# Designing a minibinder against a polymerase nucleotidyl transferase domain-containing protein

The target is a bacterial polymerase nucleotidyl transferase domain-containing protein.

Target sequence: MADKLLPYLRALVEQFHPEQVILFGSYAYGEPDEHSDVDLLVVKPVQESRLKDKIAIRAAWWPILLSGSPLSFDLLLANPKEHARRSLAGSAYYKEITEKGLRLV

Starting minibinder sequence: NKEELKKLKEKLILLIGDIISGAAYIKEAAKKASKKEMKKVLKKAKKRIKIMRKLFKKKLRKLKKLQ

Structure prediction before any mutation:
């Protein structure tokens, strides 16, 4: 798993310079299958909108998707101030991500 | 419900974004299609986009039923 994820993380870091990337969900603390998405929380300043920024990240991954064992991702974006606030006083969902998730960047 | 509808709309937009970016990648890569390895990559990309288009139509039909 880690070796398949590395090219995607490298591209993400090199092109978008996130402050943090946290793996959560089934790949971090569950039982993933072939239908499971890789859940990533990406902490970075939002450029235009979360949705447009997600599209840009996903677009950068096309060469990687086709060169090896493809992965499917579900992205959650937060700017650094929002992440700090929600880590301290956020929802149960957000606290699970920060408490059980694996910090990759 | 309202939250489920919002999530489905977001997934549809992301899927469209994936299809558009994939088509752009194929267009650029096709300029190099004379190489055997590049031809194999293009075949894989076209297959993925075909699957994504089918999935988009399925999700769009589901969205229309919820509205």

All structures and binding outcomes described here are computed predictions, not measurements.

## Binder helix 2 beside target Leu66

What is the likely effect of V41S?

Result: Likely a loss in binding. Val41, in the binder's second helix, rests against target Leu66, whereas serine only grazes it. A small polar side chain is probably a poor cover for this hydrophobic leucine. The starting sequence remains the working design.

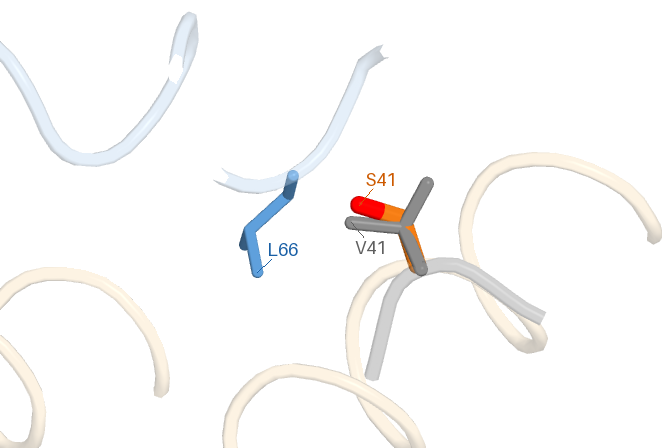
V41S beside target Leu66, with the old side chain in gray, the new one in orange and the target residue in blue. The close-ups each come from a single predicted structure, whose polar contacts are dashed; the text counts only contacts that most of the models share.

Would A45L be considered an affinity-maturing mutation?

Result: No, it is predicted to erode affinity. Binder Ala45 lies against target Leu66, but leucine meets target Trp62 instead. Binder Lys44 picks up packing and a backbone hydrogen bond with Leu66, while binder Val41, Ile49 and Leu14 lose touch with target Leu66, Trp62 and Lys54, respectively. Leucine may be too long to fit here without displacing its neighbours.

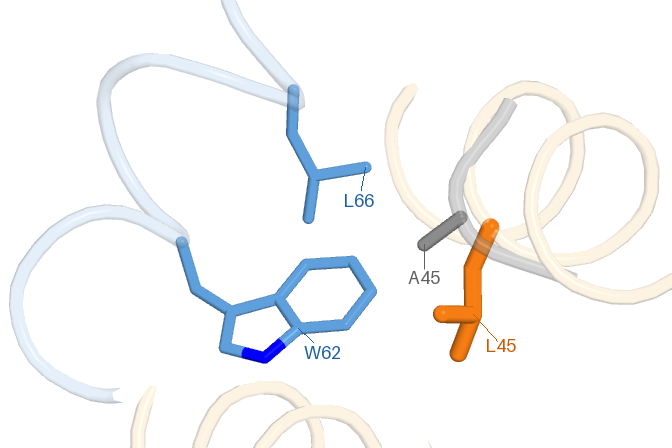
A45L with target Trp62 and Leu66.

## Around target Arg58 and Trp62

Does D18N weaken or strengthen the binder's grip on the target?

Result: It greatly weakens the predicted grip. Asp18, in the binder's first helix, forms a salt bridge with target Arg58 and a backbone hydrogen bond to target Trp62. Asparagine keeps the backbone bond and adds hydrogen bonding and packing with Trp62, but gives up the salt bridge. Binder Glu10 also loses its bridge to target Lys54, and binder Ile49 leaves Trp62. Because asparagine is nearly the same size as aspartate, the missing charge is a likely cause.

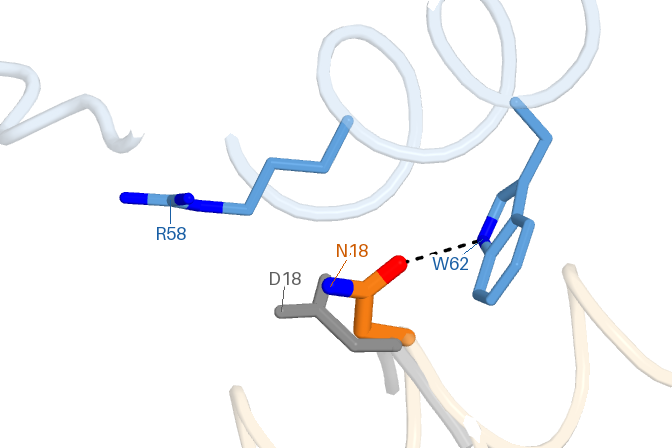
D18N with target Arg58 and Trp62.

What is the likely effect of D18A/S21G?

Result: Likely a large loss in binding. The mutant has no reliably predicted position on the target, so its contacts cannot be read. Alanine removes the charge that pairs with target Arg58. Glycine removes the side chain of binder Ser21, which touches target Ala59 and hydrogen-bonds to target Trp62, and it also tends to loosen helices. Either mutation, or both, could be responsible.

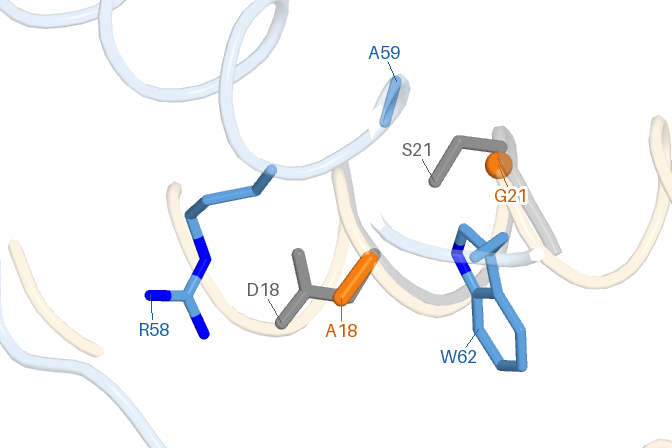
D18A/S21G laid onto the working design's pose, with target Arg58, Ala59 and Trp62.

Would A45N count as affinity maturation?

Result: No, predicted affinity falls sharply. Binder Ala45 offers target Leu66 a methyl group, and with asparagine in its place no dependable complex emerges. A plausible reason is that a polar amide is costly to bury against a hydrophobic surface with few hydrogen-bond partners.

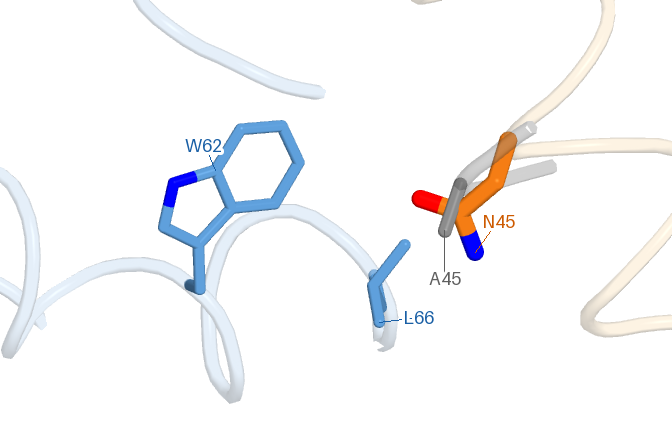
A45N with target Trp62 and Leu66.

Does Y25I loosen or tighten the binder's hold?

Result: It loosens the modelled hold considerably. The ring of binder Tyr25, on helix 1, spans target Trp62, Pro63 and Leu66, while isoleucine reaches only Trp62. Binder Ser21 trades its hydrogen bond to Trp62 for packing, and binder Leu14 gains contact with target Arg58. These adjustments apparently cannot replace the coverage of a broad aromatic ring.

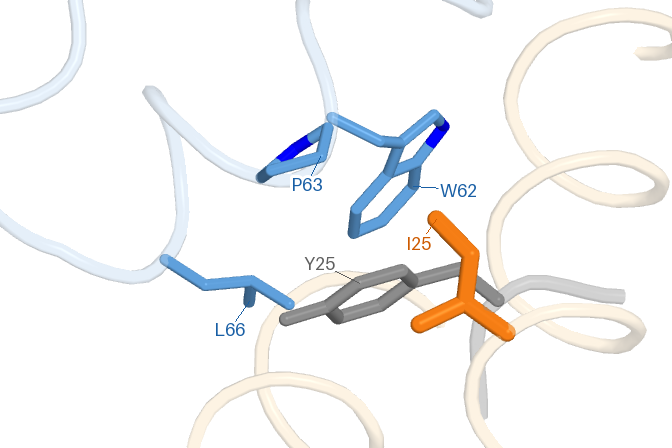
Y25I with target Trp62, Pro63 and Leu66.

## The acidic residues of binder helix 1

What is E10R likely to do?

Result: Likely reduce binding. Binder Glu10 lies against target Leu51 and forms a salt bridge with target Lys54. Arginine only brushes Leu51 and cannot make the bridge. The mutation replaces an attractive charge pair with two positive charges, which probably accounts for much of the loss.

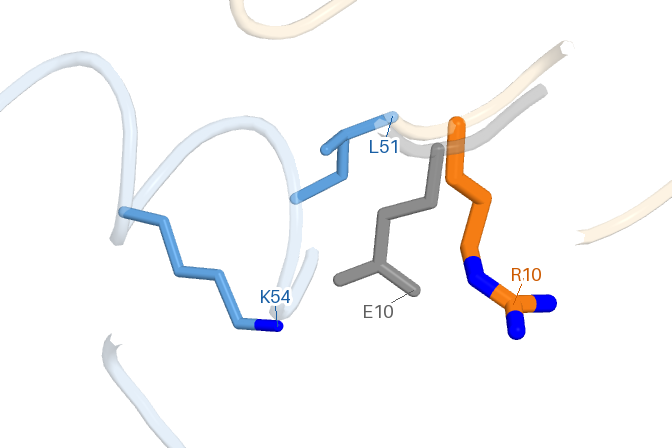
E10R with target Leu51 and Lys54.

Would D18Y/V41L mature the binder's affinity?

Result: No, it is expected to erode affinity severely. Binder Tyr18 packs against target Arg58 and Trp62 and keeps the backbone hydrogen bond, but has no charge for the salt bridge. Binder Leu41 touches target Leu66, as valine does. Elsewhere, binder Lys44 gains packing and a backbone hydrogen bond with Leu66, and binder Arg48 reaches target Leu65. Against that, binder Glu10 loses its bridge to target Lys54 and binder Ile49 leaves Trp62. The extra packing seems not to repay the lost charge pairs, though this mutant cannot separate the two mutations.

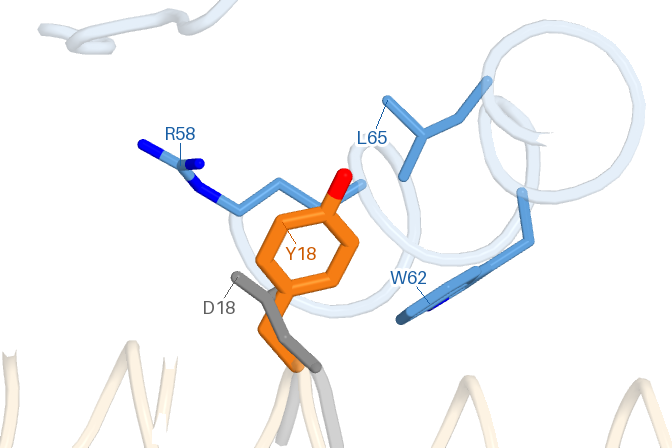
D18Y with target Arg58, Trp62 and Leu65.

## Binder positions outside the contact surface

What is the likely effect of N1S/I26V?

Result: Likely no real change. Binder position 1 is in the terminal loop and position 26 is in helix 1. Neither makes lasting contact with the target before or after mutation, which fits the flat outcome. The pair is not carried forward.

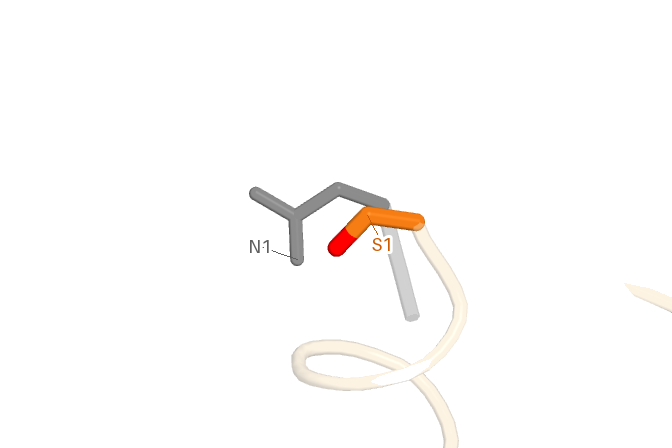
N1S, with no target residue near enough to be drawn.

## The binder side chains surrounding target Trp62

Does Y25W/R48S weaken or strengthen the grip?

Result: It weakens the predicted grip a great deal. Binder Trp25 still covers target Trp62, Pro63 and Leu66, and binder Ser48, on helix 2, still touches Trp62 as arginine does. Only the contact between binder Leu14 and target Lys54 disappears. The contacts do not explain so large a drop, and neither mutation can be singled out.

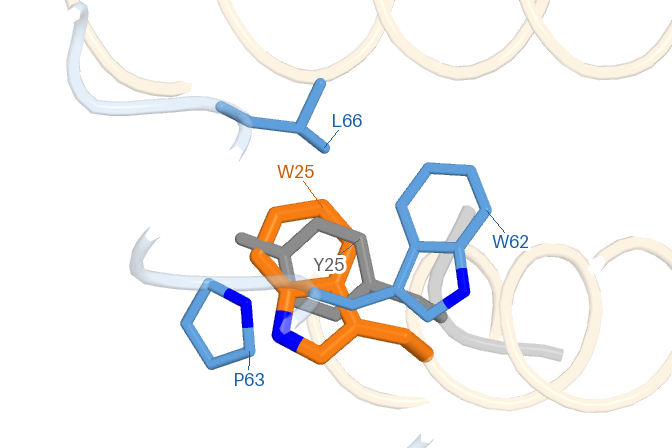
Y25W with target Trp62, Pro63 and Leu66.

Would D18E/M52V be an affinity-maturing pair?

Result: No, computed affinity drops steeply. The mutant cannot be placed on the target with any certainty. Glutamate keeps the charge that binder Asp18 presents to target Arg58, but holds it one carbon farther out. Valine is shorter than binder Met52, which reaches from helix 2 to target Trp62. Altered salt-bridge geometry and lost reach are both possible causes.

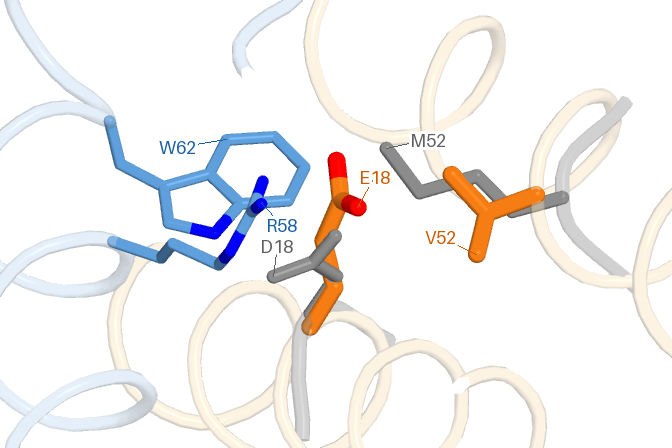
D18E/M52V with target Arg58 and Trp62.

Does D18L/R48M loosen or tighten the hold on the target?

Result: It is predicted to loosen it greatly. No trustworthy bound arrangement appears. Leucine resembles binder Asp18 in shape but cannot pair with the charge of target Arg58. Methionine keeps a long chain where binder Arg48 lies against target Trp62, but lacks its positive end. The loss is consistent with D18N, although position 48 may contribute too.

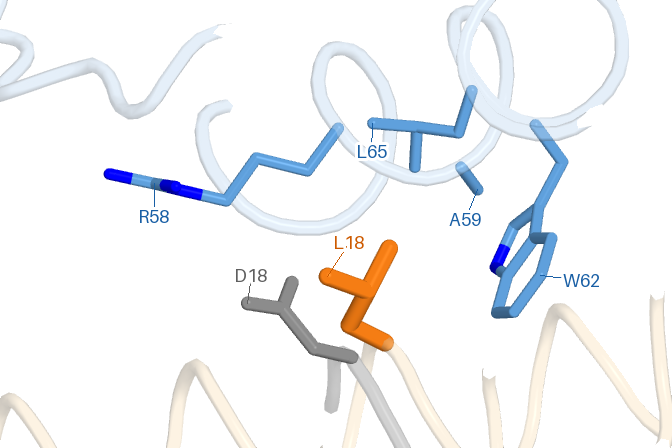
D18L with target Arg58, Ala59, Trp62 and Leu65.

## Binder helix 1 opposite target Ile55 and Arg58

What is the likely effect of G17I?

Result: Likely a large loss in binding. Binder Gly17 scarcely reaches target Ile55. Isoleucine does pack against it, but binder Ile49 loses contact with target Trp62. One reading is that the proteins sit close together here, so a bulky branched side chain acts as a wedge even while making a contact of its own.

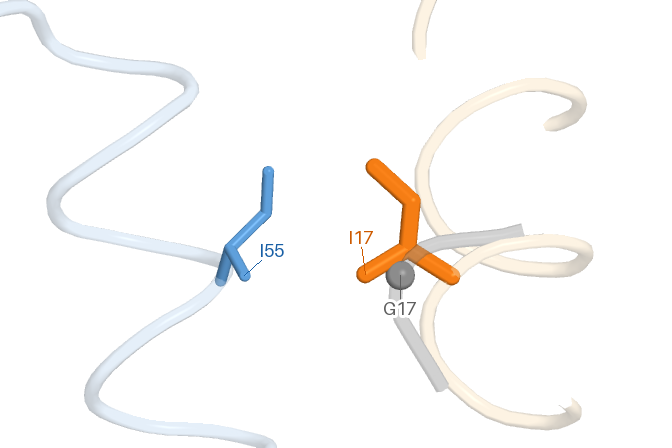
G17I with target Ile55.

Would E3A/G17A be considered affinity-maturing?

Result: Yes, it is predicted to mature affinity, and this mutant becomes the working design. Binder Ala17 settles against target Ile55 without costing contacts elsewhere. A methyl group plausibly fills a space too small for isoleucine, and alanine also favors a helix more than glycine does. Binder position 3, early in helix 1, makes no lasting target contact as either residue. The contacts therefore point to G17A, but it is not tested alone, and both mutations are carried forward.

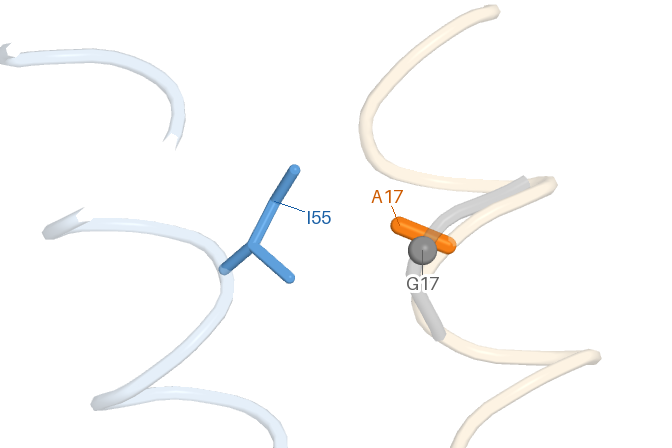
G17A with target Ile55.

Does D18Y/K44I weaken or strengthen the grip of this working design?

Result: It weakens the predicted grip severely. The mutant has no well-defined place on the target. Tyrosine again removes the charge that binder Asp18 offers target Arg58, while isoleucine replaces binder Lys44, a helix 2 residue that only skims target Leu66. Earlier mutants make position 18 the stronger suspect, without clearing K44I.

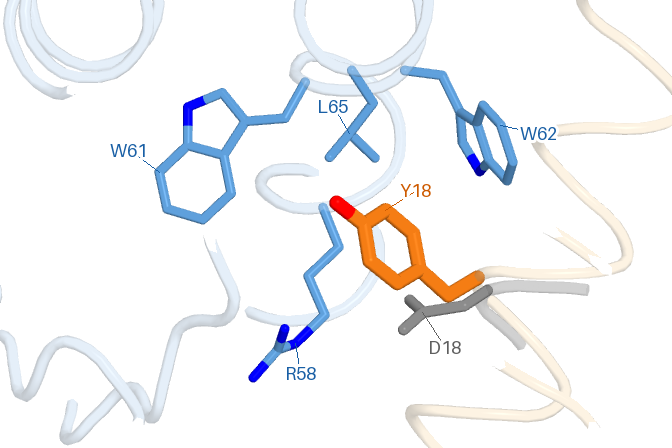
D18Y with target Arg58, Trp61, Trp62 and Leu65.

## The two ends of the site, target Lys54 and Leu66

What is E10K likely to do?

Result: Likely reduce binding. In the working design, binder Glu10 forms a salt bridge with target Lys54. Lysine makes no persistent target contact, and binder Leu14 also comes away from Lys54. Together with E10R, this suggests that the target lysine prefers an acidic partner to another positive charge.

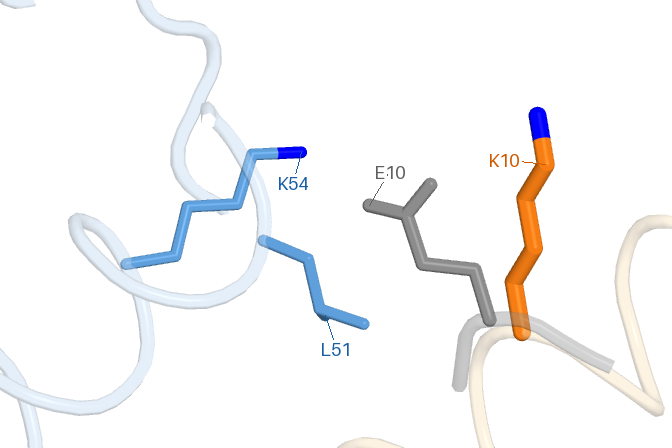
E10K with target Leu51 and Lys54.

Would A45V count as affinity maturation?

Result: Yes, predicted affinity improves, and A45V joins E3A/G17A in the working design. Binder Val45 keeps alanine's contact with target Leu66 and adds target Trp62, while binder Lys44 now packs against Leu66. The gain comes despite binder Val41 leaving Leu66, binder Leu14 leaving target Lys54, and binder Ser21 losing its hydrogen bond to Trp62.

Valine seems to have a suitable size and chemistry to bridge the two hydrophobic target residues. Leucine, tried on the starting sequence, swaps one for the other and dislodges binder Ile49, and asparagine is similar to valine in size but polar.

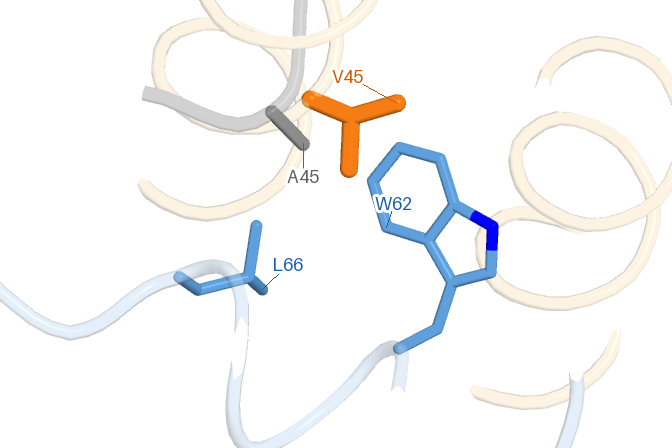
A45V with target Trp62 and Leu66.

## The salt bridges and the edge of target Trp62

Does E10D/M52N loosen or tighten the binder's hold?

Result: It loosens the expected hold greatly. The complex is too uncertain for its contacts to be interpreted. Aspartate keeps the charge of binder Glu10 but has less reach toward target Leu51 and Lys54. Asparagine puts a short polar group where binder Met52 meets target Trp62. Either could matter, and their shares are unknown.

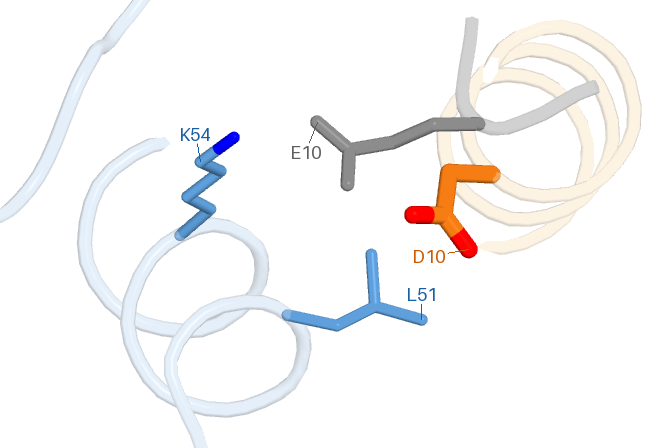
E10D with target Leu51 and Lys54.

What is the likely effect of D18Y on its own?

Result: Likely a large loss in binding. Binder Tyr18 lies against target Trp62 and Leu65, but both the salt bridge to target Arg58 and the backbone hydrogen bond to Trp62 are gone. Binder Ser21 regains its hydrogen bond to Trp62, which is evidently not enough. With no second mutation involved, D18Y is sufficient for the drop, probably because ring packing cannot substitute for aspartate's polar interactions.

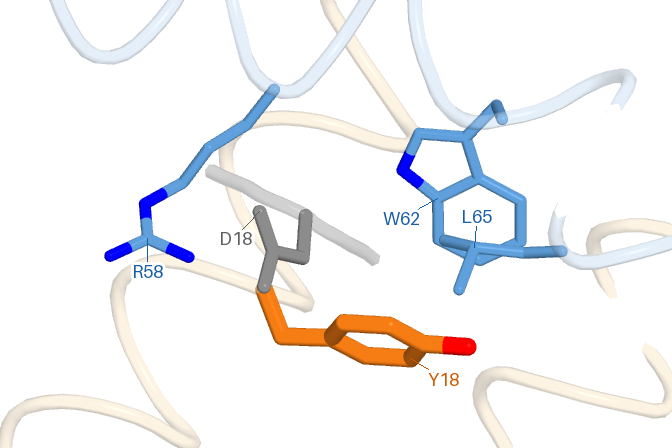
D18Y with target Arg58, Trp62 and Leu65.

## The whole interface

The best design overall is E3A/G17A/A45V. It is predicted to bind far better than the starting sequence, and its interface is modelled with confidence.

Final sequence: NKAELKKLKEKLILLIADIISGAAYIKEAAKKASKKEMKKVLKKVKKRIKIMRKLFKKKLRKLKKLQ

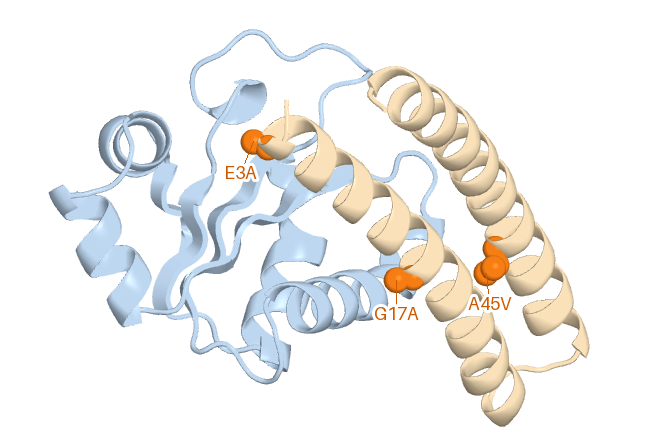
The final complex, with the target in pale blue, the binder in pale orange and the side chains changed by E3A/G17A/A45V as orange spheres.

The predictions favor a binder that surrounds target Trp62 with packing side chains and pairs acids with target Arg58 and Lys54. On binder helix 1, they favor aspartate at position 18, facing Arg58. Every mutant that replaces it fares far worse, although only asparagine and tyrosine are tested alone. They also favor glutamate at position 10 for Lys54, and tyrosine at position 25 to span target Trp62, Pro63 and Leu66. Binder Ile13 and Leu14 cover target Leu51, and binder Ser21 meets target Ala59, but their individual contributions are untested.

Where the proteins approach closely, the predictions favor modest hydrophobic side chains: alanine at binder position 17 against target Ile55, tested only alongside E3A, and valine at position 45 against target Trp62 and Leu66. On helix 2, binder Arg48, Ile49 and Met52 complete the packing around Trp62, with Arg48 also reaching target Pro70 and binder Lys44 resting on Leu66.

The binder changes to avoid, according to these predictions, are removing the charge at position 18, placing a positive charge at 10, replacing the ring at 25 with isoleucine, introducing polar residues such as serine at 41 or asparagine at 45, and overfilling with isoleucine at 17 or leucine at 45. An added contact appears to help only when the side chain suits the space and chemistry that the target offers.